The starting design is a 124-residue nanobody that sits against a bacterial DUF982 domain-containing protein, touching it with all three CDR loops.

Target sequence: MDPDRRRSAPQPRVSIVPETQGFAIYVDKELVLAVPDELDAHHWAKHVVECVNAGETRAAVIRQQLPRVCEAARRHNLHTGYYPSEP

Starting nanobody: QVQLQQSGGGLVQAGGSLRLSCAASGRTFGLALMGWFRQAPGKEREFVGGINWVGGSTTYADSVRGRFTISRDDAKATVYLQMNSLKPEDTAVYYCATTRFLYKGFKESNFNIWGQGTQVTVSS

Folding the sequences together gives this model.
Amino acid sequence: MDPDRRRSAPQPRVSIVPETQGFAIYVDKELVLAVPDELDAHHWAKHVVECVNAGETRAAVIRQQLPRVCEAARRHNLHTGYYPSEP
Amino acid sequence: QVQLQQSGGGLVQAGGSLRLSCAASGRTFGLALMGWFRQAPGKEREFVGGINWVGGSTTYADSVRGRFTISRDDAKATVYLQMNSLKPEDTAVYYCATTRFLYKGFKESNFNIWGQGTQVTVSS
């Protein structure tokens, strides 16, 4: 098989799976959260990837960390493309 | 499937307080939003307040802001609505509702799982 596989690009651990009413975000095969809009799914998945890159792969733990990651990105004026506080 | 069991409510004099509870049971993993709505006789159901499970932020309708407070107990998958300084116009059937999808807001149509309702009556 091709030995040209990059060392820093392993098999994807974070996936976005379309569903009837939205998009579910998984780490490996465990659900983290679901969102109704595809753009929001990609933006939330970016934060999930940040958690995985930091070494955490347990979906329930990642879900608990997402509020802090999202707030930290906002505080540092990092673009997340999503602000979940509208009525 | 997820079910919501409401408790609390009843009759209270104006100026009084009540705490409503909404306990989720079943497959509660992954619930994203919990909202409180109310319907007075002859009126449409209206938003009261809600909480985002993925951040804990809360949002309130203007008519209850400063008087009502939402809190949660993650271990029990339960959300509470503390209602203070109650007024006769707060009289209504109160409903909690939830959804698995992290919508950006608390529009009634975003919620597909509803509690059974509980009556709150505030007398003059």

Residues are numbered sequentially along each chain, not by an antibody scheme. Every structure and binding effect described here is computed, not measured.

In CDR3, Phe101 lies across target Gln21, Gly22 and Ala34 to Pro36, while Leu102 pairs its backbone with target Ala34 and rests against Trp44 and Tyr82. Nanobody Arg100 and Lys104 form salt bridges with target Glu19 and Asp40. Val54 of CDR2 meets target Trp44, Leu66 and Pro67, and Phe29 of CDR1 covers target Leu31. Each round mutates the running best, initially this nanobody, and is compared with it.

Round 1 introduces F29D and G55D, and the predicted outcome for engagement of the target is a large loss. No reliable pose emerges. Phe29 gives up its hydrophobic contact with target Leu31, and CDR2's Gly55, which only grazes target Pro67, acquires a charge. Carboxylates are costly to strip of water, so either could be responsible.

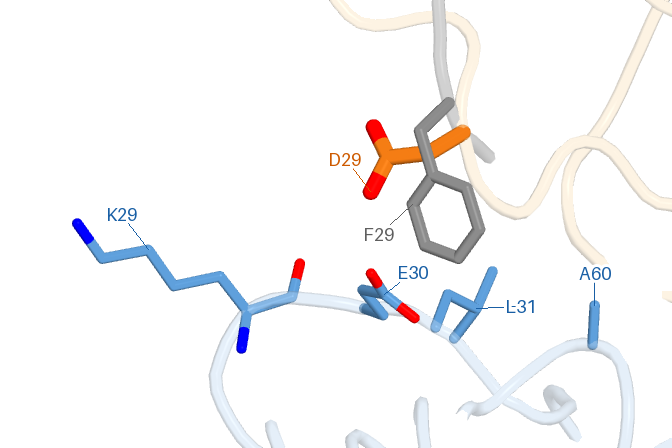
F29D near target Glu30, Leu31 and Ala60, with the old side chain gray, the new one orange and target residues blue. Here and below, any dashes link polar atoms that lie close in one sampled model; the description keeps to bonds found in a majority of the models.

In round 2, R100N and F101N likely disfavor complex formation strongly, leaving no dependable pose. Asparagine can replace neither the charge that Arg100 offers target Glu19 nor the broad nonpolar face that Phe101 lays over target Ala34 to Pro36.

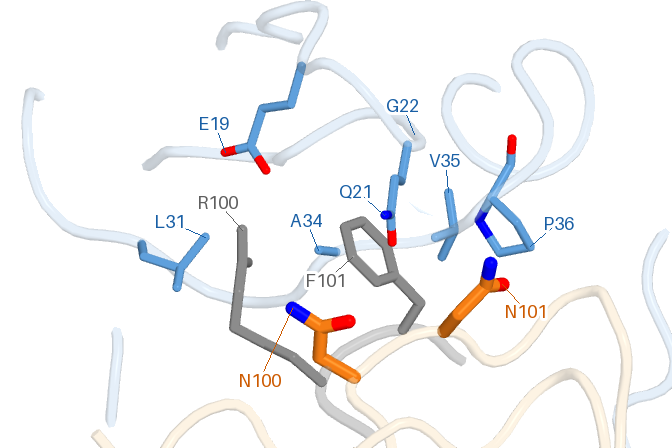
R100N and F101N, overlaid on the earlier pose, near target Glu19, Gln21 and Pro36.

G30S and L102D, in round 3, sharply weaken predicted binding. The nanobody cannot be placed with confidence. Gly30 of CDR1 merely brushes target Arg63, whereas Leu102 lies against the rings of target Trp44 and Tyr82, plausibly a poor environment for an acid.

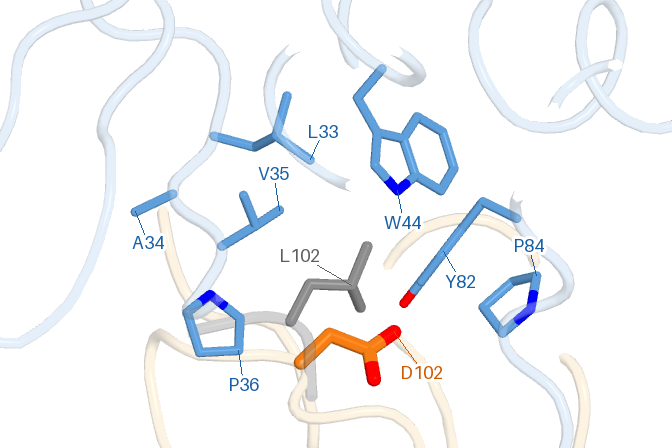
L102D, overlaid on the earlier pose, near target Ala34, Trp44 and Tyr82.

For G30V and G105T in round 4, the computed outcome is a large loss, with the pose unresolved. In the starting design, Gly105 makes a backbone hydrogen bond with target Glu86. Glycine allows conformations that β-branched residues resist, so either loop may be distorted.

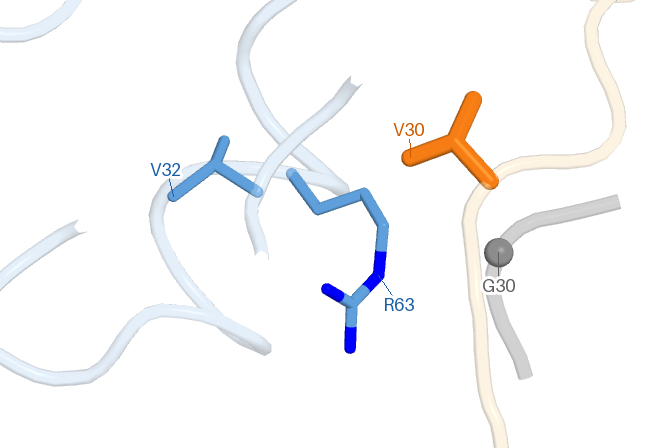
G30V near target Val32 and Arg63.

Round 5 combines F29D with M34V, which likely disfavors the complex heavily. No settled pose results. Met34 of CDR1 has no steady target contact, though it may support the fold. The recurrence of Asp29 casts suspicion on losing the ring over target Leu31, without isolating that effect.

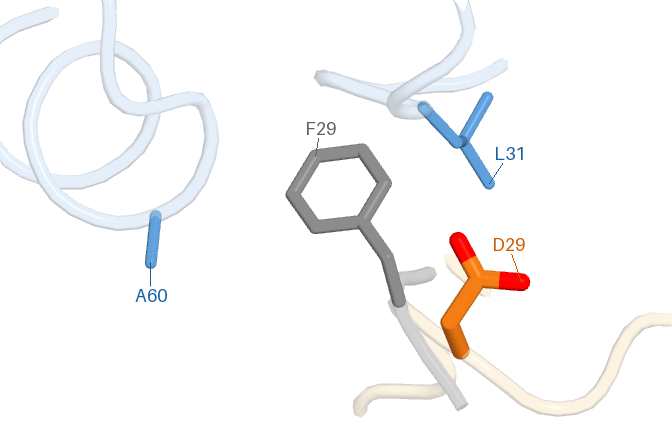
F29D near target Leu31 and Ala60.

F29W and L102W, in round 6, greatly weaken modelled binding, and the pose becomes uncertain. Both positions stay hydrophobic, but an indole may be too bulky, particularly where Leu102 fits against target Trp44 and Tyr82.

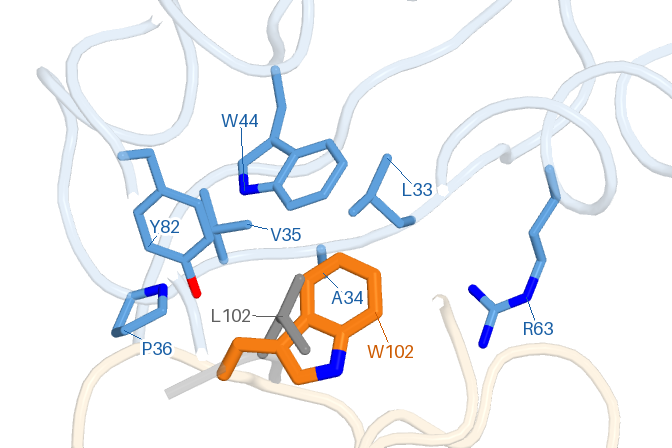
L102W, overlaid on the earlier pose, near target Leu33, Trp44 and Tyr82.

Round 7 brings F29Y and L102I, and the expected outcome is a large loss. No trustworthy pose survives these conservative changes. Tyrosine adds a hydroxyl near target Leu31, while isoleucine moves a branch next to the backbone that pairs with target Ala34. Shape may matter as much as hydrophobicity.

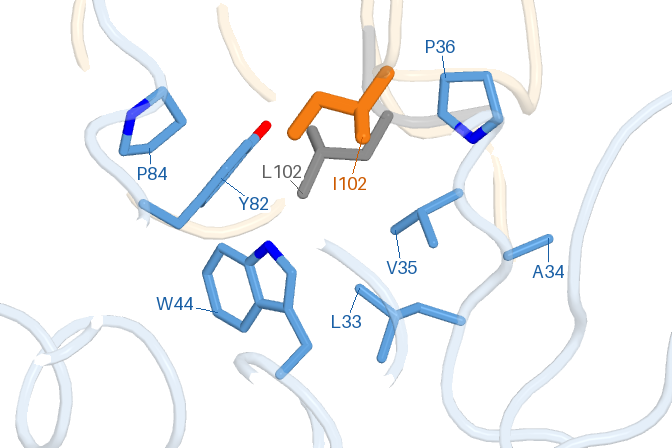
L102I, overlaid on the earlier pose, near target Ala34, Trp44 and Tyr82.

In round 8, K104I and F106W likely work strongly against complex formation. The pose is ill defined. Isoleucine cannot keep the salt bridge from Lys104 to target Asp40, and tryptophan enlarges a CDR3 residue that only skims target Glu86 and Pro87.

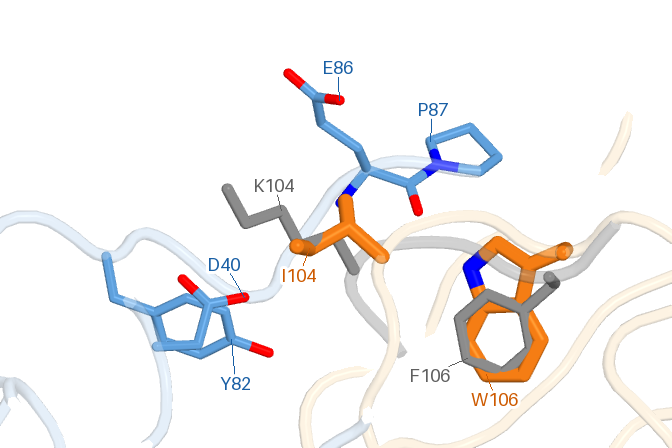
K104I and F106W, overlaid on the earlier pose, near target Asp40, Tyr82 and Pro87.

G55Y and F106L, in round 9, weaken predicted binding severely, giving no credible pose. Both original residues touch the target only lightly, so lost contacts explain little. A rigid ring might crowd target Pro67, or Phe106 might help shape CDR3.

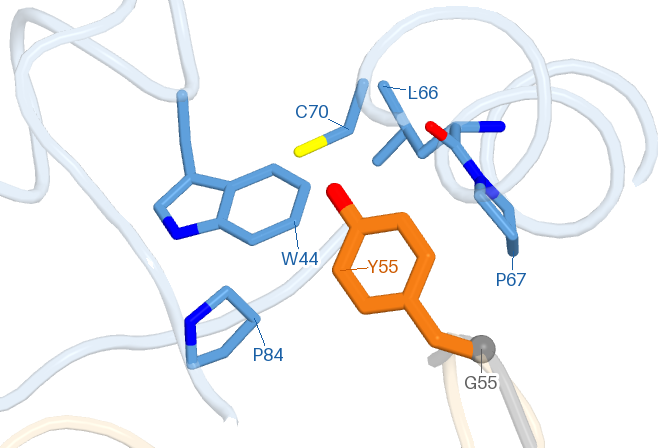
G55Y, overlaid on the earlier pose, near target Trp44, Pro67 and Cys70.

With F101S and L102M in round 10, the modelled outcome is a large loss, and no firm pose. Serine is probably too small and polar to cover target Ala34 to Pro36, while flexible methionine may fit target Trp44 less snugly than leucine.

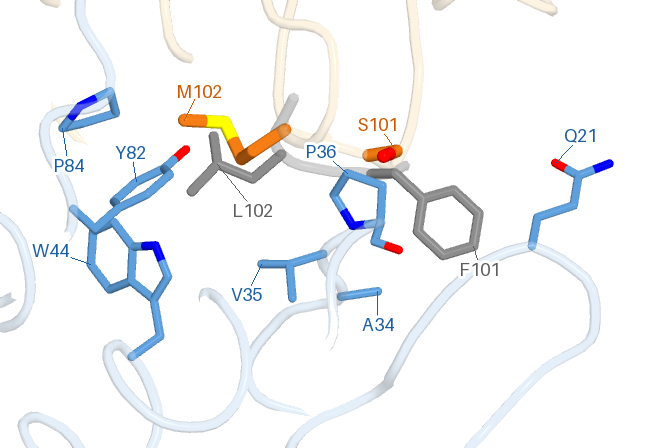
F101S and L102M, overlaid on the earlier pose, near target Pro36, Trp44 and Tyr82.

Round 11 pairs N52S with F106D, which likely disfavors association strongly. The nanobody finds no reliable position. Asn52 of CDR2 makes only glancing contact with target Pro84. Asp106 could repel target Glu86, although that would not account for the earlier variants at 106.

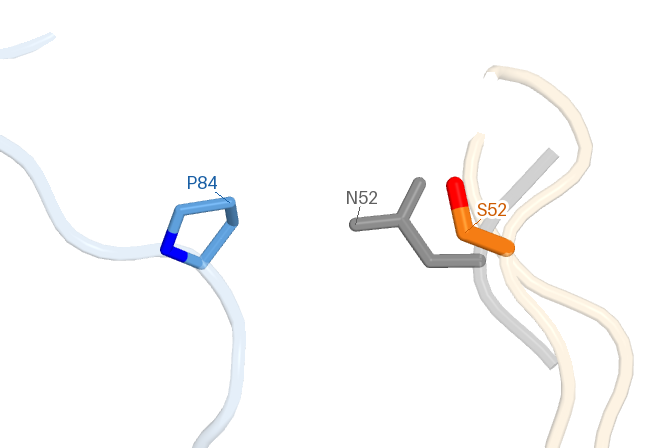
N52S, overlaid on the earlier pose, near target Pro84.

L33M and W53L, in round 12, improve predicted binding. Position 33, in CDR1, has no steady target contact before or after. In CDR2, Trp53 only grazes target Arg63, whereas Leu53 makes a backbone hydrogen bond to target Gln64. The pose shifts, perhaps because the smaller side chain lets the loop settle differently, though neither mutation can be credited alone. Both carry forward in the new running best.

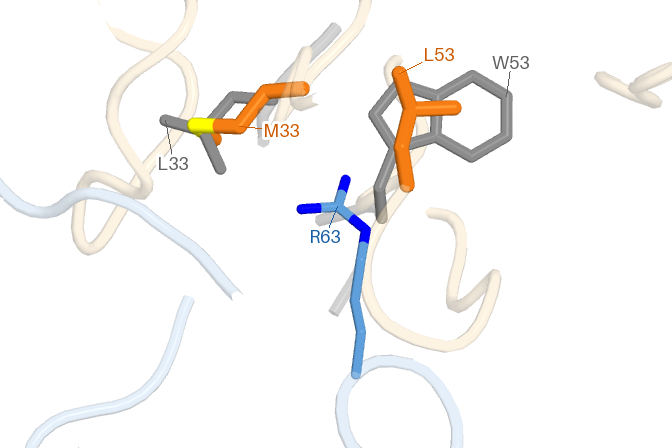
W53L and L33M, with target Arg63 drawn.

For F101I and Y103H in round 13, the computed outcome is a loss. Ile101 keeps the contacts of phenylalanine except target Gly22, and His103, like the tyrosine, rests on target Pro36. The salt bridge from Arg100 to target Glu19 disappears, which may contribute to the decline.

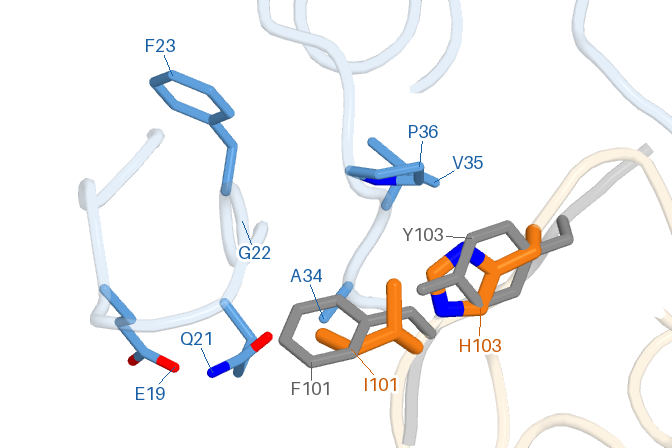
F101I and Y103H near target Glu19, Gly22 and Pro36.

In round 14, G55T and F101M likely disfavor complex formation. Position 55 trades the backbone hydrogen bond that Gly55 now makes with target Gln64 for contact with target Trp44, and Met101 no longer reaches target Gly22. Val54 gains contact with target Trp44 and Leu102 with target Val35, but these apparently fail to offset the losses, which again include the Arg100 salt bridge.

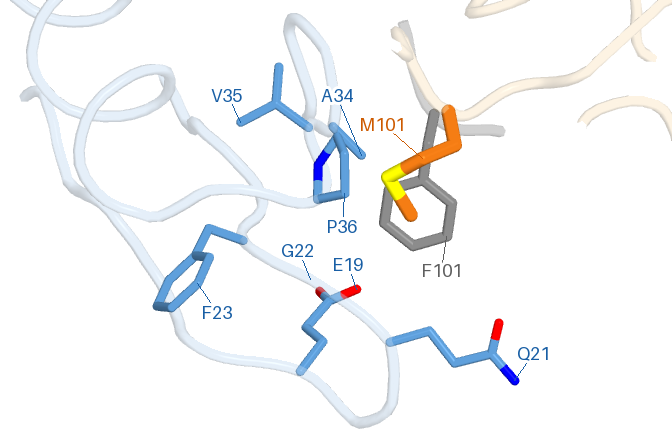
F101M near target Glu19, Gly22 and Pro36.

G55L and F101L, in round 15, improve modelled binding. Leu55 gives up the hydrogen bond to target Gln64 but spreads over target Trp44, Pro67 and Cys70, a nonpolar helical surface well suited to leucine. Leu101 keeps target Gln21 and Ala34 to Pro36, losing only Gly22. The pose shifts, bringing Val54 onto target Trp44 and Leu102 back onto target Tyr82.

Since Leu101 touches the same residues as isoleucine and methionine did, the wider reach of Leu55 is an attractive, unproven explanation. Both mutations join the running best.

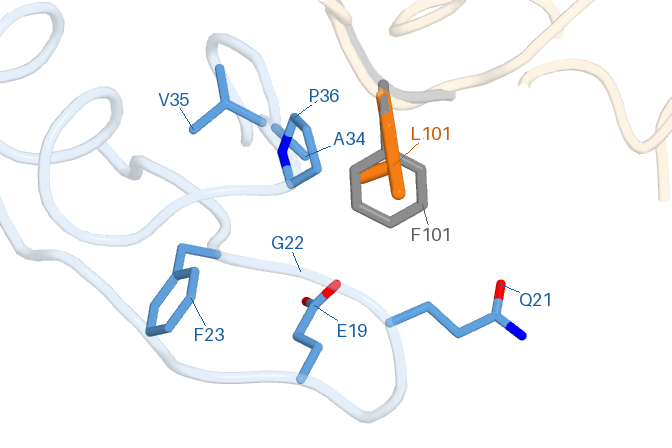
F101L near target Gln21, Ala34, Val35 and Pro36.

Round 16 introduces L102F and F106W, and the predicted outcome is a large loss. Phe102 keeps the backbone pairing with target Ala34 and the contact with Trp44, but exchanges target Tyr82 for Leu33. Trp106 newly reaches target Pro87, while Val54 loses target Trp44. The added bulk may disturb the joint packing of CDR2 and CDR3.

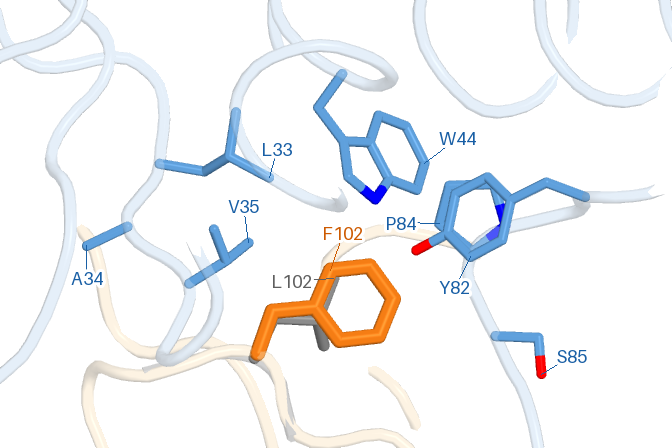
L102F near target Leu33, Trp44 and Tyr82.

In round 17, N52L and L101I likely disfavor the complex strongly. Leu52 gains a contact with target Pro84, and Ile101 touches the same target residues as leucine, so the contacts do not explain the result. Isoleucine's branching, or the loss of a structural role for Asn52, might.

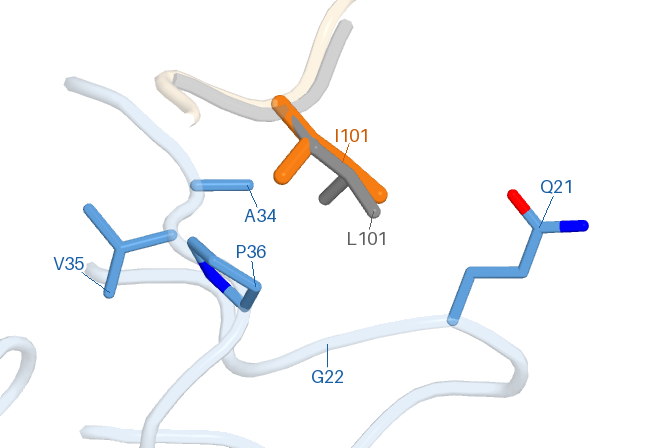
L101I near target Gln21, Ala34, Val35 and Pro36.

L55V and Y103K, in round 18, greatly weaken expected binding, and no convincing pose remains. Valine may be too short to span target Trp44, Pro67 and Cys70, while lysine removes the aromatic face resting on target Pro36.

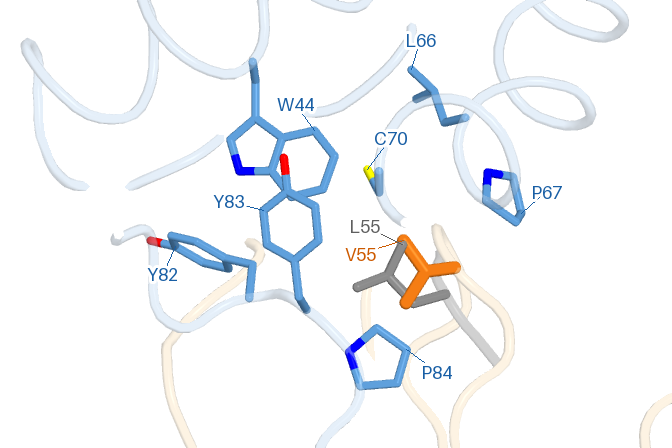
L55V near target Trp44, Pro67 and Cys70.

For G30D and L102R in round 19, the computed outcome is a large loss, with the pose undetermined. Gly30 lies lightly against target Leu31 and Arg63, and any attraction between aspartate and that arginine evidently does not suffice. Arg102 would put a long, charged chain into the site that leucine occupies by target Trp44 and Tyr82.

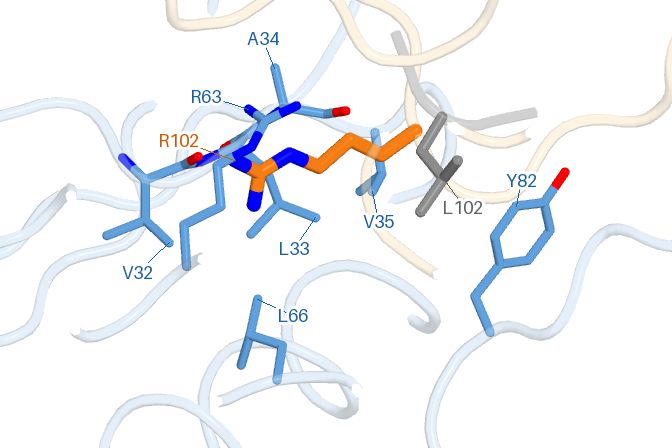
L102R, overlaid on the earlier pose, near target Ala34, Arg63 and Tyr82.

The best design overall comes from round 15 and carries L33M, W53L, G55L and F101L. It is predicted to bind far better than the start, with a confidently modelled interface.

Final nanobody: QVQLQQSGGGLVQAGGSLRLSCAASGRTFGLAMMGWFRQAPGKEREFVGGINLVLGSTTYADSVRGRFTISRDDAKATVYLQMNSLKPEDTAVYYCATTRLLYKGFKESNFNIWGQGTQVTVSS

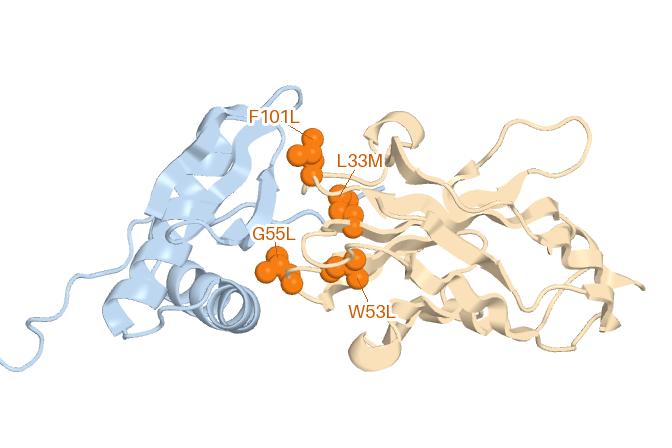
The whole final complex, with the target pale blue, the nanobody pale orange and the changed side chains as orange spheres.

Against this target, the predictions favor closely fitted aliphatic side chains around target Trp44. Nanobody Val54 and Leu55 cover it along with target Leu66, Pro67 and Cys70, while Leu102 meets target Trp44 and Tyr82 and pairs its backbone with Ala34. Beside it, position 101 suits a nonpolar residue over target Ala34 to Pro36, leucine in the best design.

Around this center, the favored design keeps Tyr103 on target Pro36, the positive charge of Lys104 at target Asp40, and Phe29 on target Leu31. Nanobody Leu31 makes a backbone hydrogen bond to target Arg63, Leu53 stands in for the bulkier tryptophan, and Thr59 and framework Phe47 meet target Pro87.

The predictions argue against replacing Leu102, even conservatively, against small polar residues at 101, and against charged, aromatic or short β-branched residues at 55. Variants altering Phe29, Gly30, Asn52 or Phe106 also all fare poorly. Because every mutation arrives with a partner, these are patterns across pairs, and no single substitution is shown to be the cause.